User: A helix glutamate, touched by both antibody chains, marks this site on a DUF4333 domain-containing protein from Microbacteriaceae.

The target is: MVGRTGRLLAAGVTAVASAAALAGCTVSASAERTVSPPRFEASVADALEQEVGQRPEVDCGTDDVELVEGNTVHCDIGAEGDTTVYDSTVEVRDVDGSRYSVRVEVAEQPKTP

The starting antibody Fv is: VH: EVQLVESGGGLIQPGGSLRLSCSASEFTFGSAFLTWVRQAPGKGLEWVSIIRMFGNINYADSVKGRFSISRDDSRNTLYLQMNSLRAEDTAVYYCARLSMVLVDNRMTFKYYIWGQGTMVTVSS VL: QSALTQPPSASGSPGQSVTISCTGTRSDVGNFRYVSWYQQHPGKAPKLIISETSKRPSGVPARFSGSKSGNRASLTVSGLQTEDEADYYCSSWDRSGRRIVFGTGTKVTVL

In silico complex, binder last:
Amino acid sequence: MVGRTGRLLAAGVTAVASAAALAGCTVSASAERTVSPPRFEASVADALEQEVGQRPEVDCGTDDVELVEGNTVHCDIGAEGDTTVYDSTVEVRDVDGSRYSVRVEVAEQPKTP
Amino acid sequence: EVQLVESGGGLIQPGGSLRLSCSASEFTFGSAFLTWVRQAPGKGLEWVSIIRMFGNINYADSVKGRFSISRDDSRNTLYLQMNSLRAEDTAVYYCARLSMVLVDNRMTFKYYIWGQGTMVTVSS
Amino acid sequence: QSALTQPPSASGSPGQSVTISCTGTRSDVGNFRYVSWYQQHPGKAPKLIISETSKRPSGVPARFSGSKSGNRASLTVSGLQTEDEADYYCSSWDRSGRRIVFGTGTKVTVL
């Protein structure tokens, strides 16, 4: 039984395209699996809510997140009704196909307005 | 380096009250978790209370209803109000600042920054 | 609230290895949860020596290492030195109880 971990199935579709040698040939290139910012943000928010006791607001920017071991994304962490925002460092871990977990380290000081 | 300094310990009779303070020397408390941990003479470490990120508070069963944890951000100080003291509350009381890390959706603490402790003796 | 179980004592001669166990349950040590370890010399505050089960904070000698299998975490001190004589505590966050849990403590003696 898998417990409540940060492992989420990646929604992204990986595509392989290669350039063909002749006109009209398709090139297959390996594409890294990715996850959309809203889904990645939900992973971070779910993880924090379980341990903090309320659901934070999480903003990880607009770029898709590559599901590569050790990939690091900075996300803003805040609380509803509070103007104080903290940076966080979110590291992608334990990548297994479309499944992954995260390591979240929240900055000890709020971001400067 | 951040240092934590506890004060307010002393000798008190059973049923009495004390307020412990814990001051930080260099930084605001920020998003850090703030906790009190005690150690009776010759015994192990026992968790007492915690203020978590966003202000959620938890107490050990042994002190619930008698102790109250709080912080004053303007003074950068953590407090432990201890009421209805008992002999078994005799201990060195440490404050600690904890940097939370979630790994695989499970909380752990990357750093514990401990104060030196303040002794509370509850005796007739 | 139950403490994590540690042997009350362990000993070794200088240069030997000592391993300290920390046994809990699925809610605090098992099920992929993380454990920290603290060293405490007499009269001093505890000092963090292992976080996240196996990570050494900056300034902690490489002879300290941590691991976990099932509901048991282990701290190993290799190349034992006289200054390693201290009390050692494991700790974890018990999510169901929303509390920090400490081990019972192990006194390490260097012979």

How do they meet?

Reply: That glutamate is target Glu51. Heavy CDR3 lies between its helix and the strand carrying target Val104, while heavy CDR1 and CDR2 cover neighboring patches. Every structure here, like every gain, loss or tie, is computed rather than measured. Numbering is sequential along each chain; antibody residues are marked heavy or light, and all others are the target's.

User: What does heavy leucine 102 to isoleucine do?

Reply: Predicted affinity is about the same, so the starting design remains the baseline, the best so far. Isoleucine keeps the contacts with Ala47, Glu51 and Val104, including the backbone hydrogen bond to Val104, but misses Leu48. Elsewhere, heavy Met100 gains a backbone bond to Val106 while bonds to Ala107, Glu108 and Gln109 go, so gains and losses may cancel.

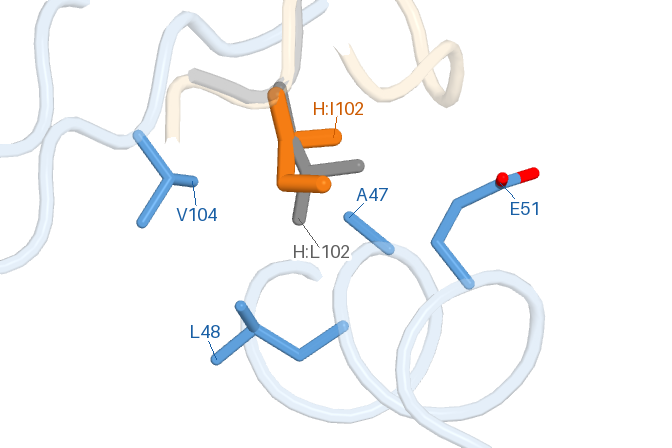
Heavy leucine 102 to isoleucine, with the old side chain gray, the new one orange, and target Ala47, Leu48, Glu51 and Val104 blue. Here and below, any dashes link polar atoms that lie close in one sampled model; the description keeps to bonds found in a majority of the models.

User: And heavy asparagine 56 to aspartate, leucine 102 to phenylalanine and lysine 110 to asparagine?

Reply: The modelled interaction gets much weaker. In the baseline, heavy Asn56 bonds to the Val52 backbone, heavy Leu102 sits between helix and strand, and heavy Lys110 forms a salt bridge with Glu105. The variant cannot be placed reliably, so crowding by the ring and a lost charge pair are only possible causes.

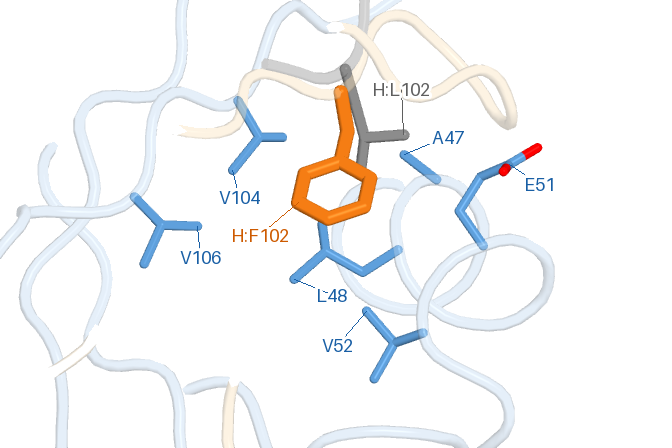
Heavy leucine 102 to phenylalanine, with target Ala47, Leu48, Val104 and Val106.

User: What about heavy phenylalanine 54 to tyrosine with light tyrosine 34 to threonine?

Reply: Predicted affinity is far lower, and no dependable binding mode emerges. Heavy Phe54 normally rests against Val52, Gln54, Pro56, Gly78 and Ala79, whereas light Tyr34 only grazes Arg93. A hydroxyl may suit that largely nonpolar patch poorly, though either substitution could be responsible.

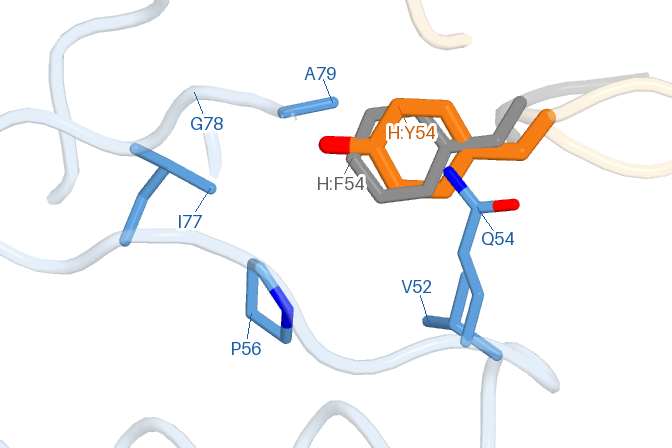
Heavy phenylalanine 54 to tyrosine, with target Val52, Pro56, Gly78 and Ala79.

User: How about heavy threonine 28 to arginine, methionine 53 to valine and serine 99 to glutamate?

Reply: This set is computed to be strongly unfavorable. Beforehand, heavy Thr28 hydrogen-bonds to Gln109, heavy Ser99 to Glu108, and heavy Met53 brushes Val52, Ile77 and Val106. The new geometry is uncertain, but a glutamate beside Glu108 would plausibly be repelled.

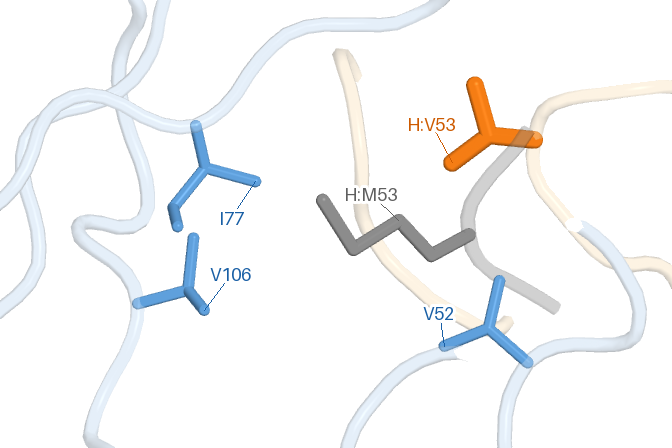
Heavy methionine 53 to valine, overlaid on the baseline pose, with target Val52, Ile77 and Val106.

User: What comes of heavy asparagine 105 to tyrosine plus light tyrosine 34 to tryptophan?

Reply: They are expected to reduce affinity. Heavy Tyr105 touches Ala47 as the asparagine does, light Trp34 loses the faint Arg93 contact, and heavy Met53 picks up Tyr86. The larger rings find no new partners, but the contacts do not clearly explain the decline.

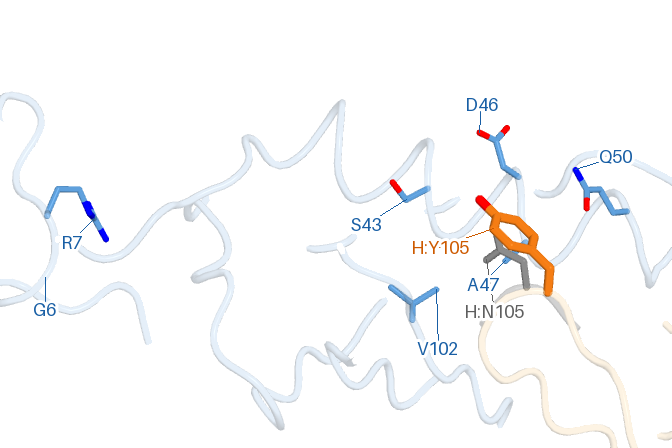
Heavy asparagine 105 to tyrosine, with target Ser43, Asp46, Ala47 and Gln50.

User: And heavy phenylalanine 54 to alanine, valine 101 to tyrosine and aspartate 104 to glutamine?

Reply: The modelled interaction becomes far weaker, with no trustworthy placement. Alanine removes the ring covering the Pro56 patch, tyrosine adds bulk where heavy Val101 meets Arg103 and Glu105, and glutamine lacks the charge pairing heavy Asp104 with Arg93. Any of these could contribute.

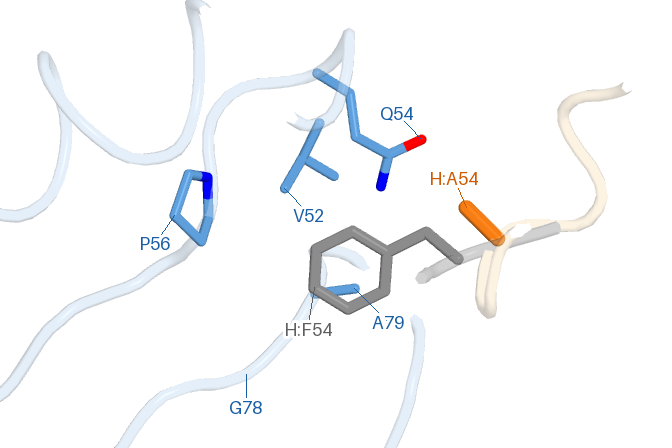
Heavy phenylalanine 54 to alanine, overlaid on the baseline pose, with target Val52, Gln54, Pro56 and Ala79.

User: What about heavy serine 99 to lysine with methionine 107 to leucine?

Reply: Predicted affinity is much higher, and both enter the baseline. Heavy Lys99 lies against Glu108, replacing the serine's hydrogen bond, while heavy Leu107 keeps the Glu51 contact and adds a hydrogen bond through its own backbone. Heavy Asn105 gains bonds to the Val102 backbone, although some contacts, including heavy Asn56 with Val52, disappear. Positive charge near Glu108 and better strand pairing may help, but neither substitution is tested alone.

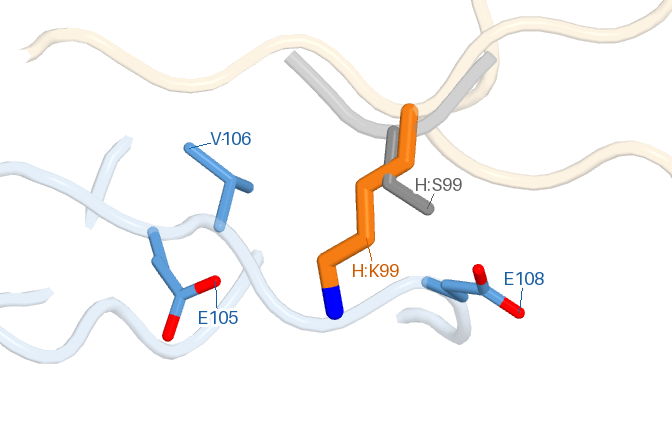
Heavy serine 99 to lysine, with target Glu105, Val106 and Glu108.

User: And heavy serine 31 to threonine?

Reply: It is computed to be favorable and is carried forward. Threonine preserves the Tyr86 contact and the bonds to the Ala107 and Glu108 backbones, and also reaches Val106. Its extra methyl probably adds nonpolar contact without sacrificing the hydroxyl.

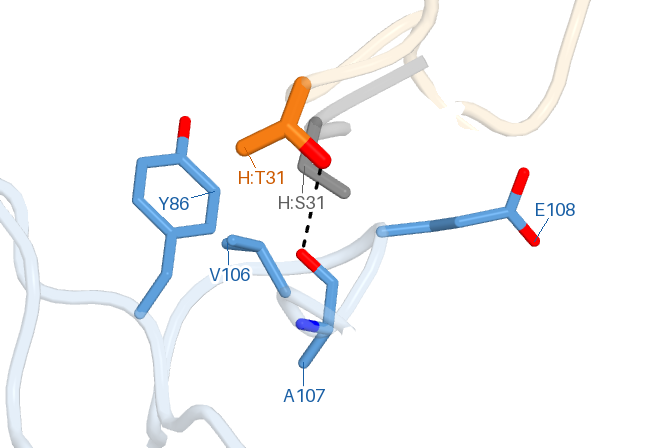
Heavy serine 31 to threonine, with target Tyr86, Val106, Ala107 and Glu108.

User: How do heavy arginine 52 to lysine and tyrosine 111 to methionine fare?

Reply: They are expected to reduce affinity sharply, so the baseline stands. The arginine contacts Val52 and bonds to the Glu51 backbone; lysine merely skims Val52. Heavy Met111 loses the tyrosine's bond to Glu108. Heavy Thr31 also gives up its bonds to Ala107 and Glu108 and meets Pro110, suggesting a wider shift of the interface.

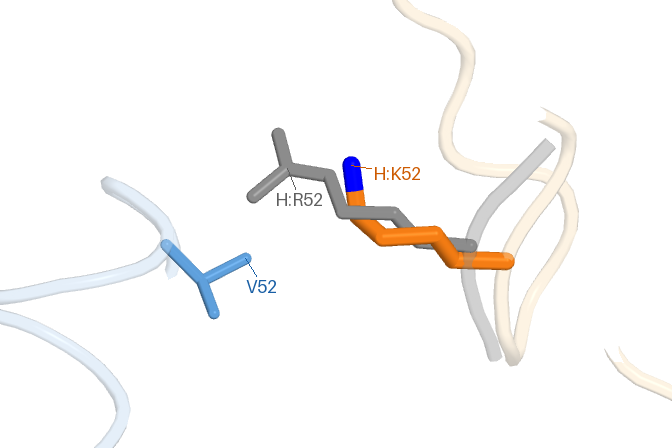
Heavy arginine 52 to lysine beside target Val52, with the old binder overlaid on the new pose.

User: What about heavy threonine 31 to isoleucine, heavy aspartate 104 to leucine and light arginine 33 to asparagine?

Reply: Predicted affinity is much lower, and the variant's position is unresolved. The substitutions remove the hydroxyl that bonds to Ala107, the acid that pairs with Arg93 and the base that pairs with Glu51. Losing these polar links is a likely cause, though their shares are unknown.

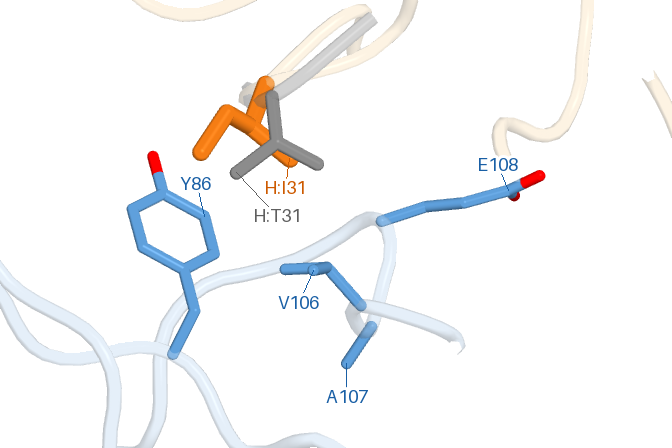
Heavy threonine 31 to isoleucine, with target Tyr86, Val106, Ala107 and Glu108.

User: And heavy phenylalanine 54 to leucine with light arginine 95 to lysine?

Reply: The pair is computed to be highly unfavorable, yielding no reliable complex. In the baseline, heavy Phe54 spans Gln54, Pro56 and Ile77 through Ala79, and light Arg95 leans on Gln50 and Glu51. Hydrophobicity and charge are preserved, so the flat shape of the ring or the guanidinium may matter.

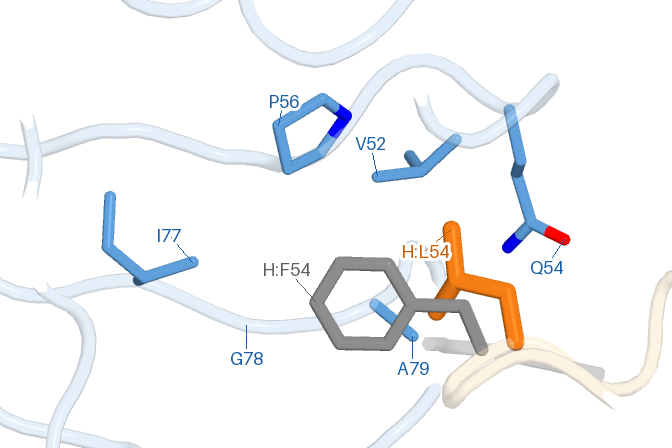
Heavy phenylalanine 54 to leucine, overlaid on the baseline pose, with target Gln54, Pro56, Ile77 and Ala79.

User: What follows from heavy arginine 52 to methionine, asparagine 58 to glutamine and tyrosine 111 to asparagine?

Reply: The modelled interaction gets stronger, making this the baseline. Heavy Met52 stays against Val52 but drops the bond to the Glu51 backbone; light Trp93 now bonds there, and light Arg98 also reaches Glu51. Heavy position 58 has no persistent contact before or after, and heavy Asn111 loses the Glu108 bond. The light chain may be compensating, and evidently neither lost bond is essential in the model.

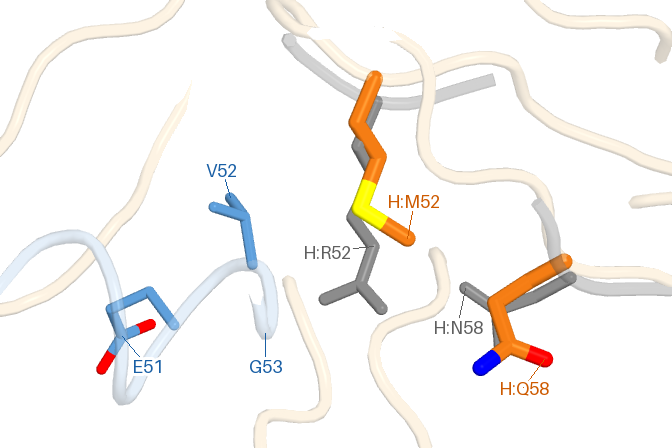
Heavy arginine 52 to methionine and asparagine 58 to glutamine, with target Glu51, Val52 and Gly53.

User: What does heavy leucine 102 to threonine do?

Reply: Predicted affinity is far lower. Threonine keeps the backbone pairing with Val104 and even adds a hydrogen bond there, but loses the nonpolar contacts with Ala47, Leu48 and Val104. Since isoleucine is tolerated in an earlier trial, this spot appears to need aliphatic bulk.

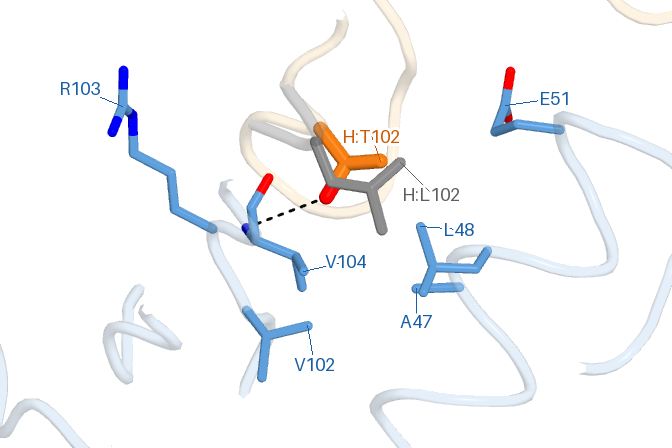
Heavy leucine 102 to threonine, with target Ala47, Leu48 and Val104.

User: And heavy threonine 31 to aspartate, alanine 32 to serine and methionine 52 to leucine?

Reply: Together they are expected to reduce affinity greatly. Heavy Asp31 keeps Tyr86 but trades Val106, Ala107 and Glu108 for Thr84 and Pro110. Heavy Ser32 bonds to the backbone of Glu108, a residue the alanine hardly reaches, and heavy Leu52 still meets Val52. Heavy Thr28 loses a bond to Gln109 and heavy Phe54 leaves Pro56, perhaps because an acid near Glu108 displaces the loops.

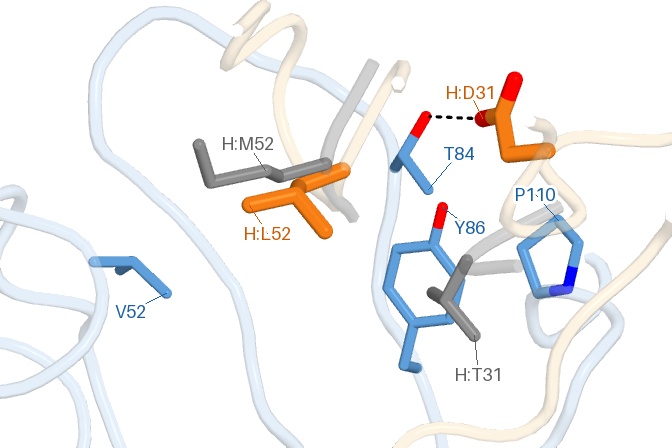
Heavy threonine 31 to aspartate and methionine 52 to leucine, with target Val52, Thr84, Tyr86 and Pro110 and the old binder overlaid on the new pose.

User: Which design comes out best overall?

Reply: It carries heavy serine 31 to threonine, arginine 52 to methionine, asparagine 58 to glutamine, serine 99 to lysine, methionine 107 to leucine and tyrosine 111 to asparagine. Its predicted affinity is far higher than the starting design's, and its interface is modelled with confidence.

Its sequence is: VH: EVQLVESGGGLIQPGGSLRLSCSASEFTFGTAFLTWVRQAPGKGLEWVSIIMMFGNIQYADSVKGRFSISRDDSRNTLYLQMNSLRAEDTAVYYCARLKMVLVDNRLTFKNYIWGQGTMVTVSS VL: QSALTQPPSASGSPGQSVTISCTGTRSDVGNFRYVSWYQQHPGKAPKLIISETSKRPSGVPARFSGSKSGNRASLTVSGLQTEDEADYYCSSWDRSGRRIVFGTGTKVTVL

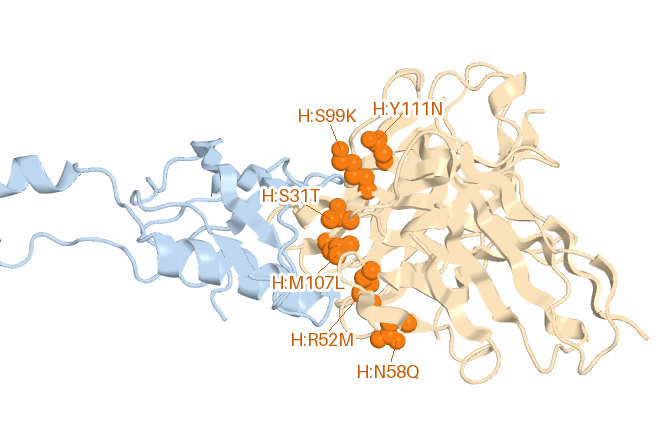
The whole final complex, with the target pale blue, the binder pale orange and side chains that differ from the start as orange spheres.

User: What does this target want from a binder?

Reply: Most directly, the predictions favor leucine or isoleucine at heavy 102, against Ala47 and Val104, and threonine at heavy 31, touching Val106 while bonding to Ala107. Heavy CDR3 also pairs its backbone with target Val102 and Val104.

Less certainly, since the substitutions come in groups, they favor heavy Phe54 on the Pro56 patch, heavy Asp104 opposite Arg93, heavy Lys99 together with heavy Leu107, and heavy Met52 against Val52. The best model also keeps salt bridges from heavy Arg97, heavy Lys110 and light Arg33 to Glu108, Glu105 and Glu51, respectively.

The predictions argue against a small polar residue at heavy 102 and, more tentatively, against an aromatic ring there, acids near Glu108, or replacing heavy Phe54 or heavy Asp104.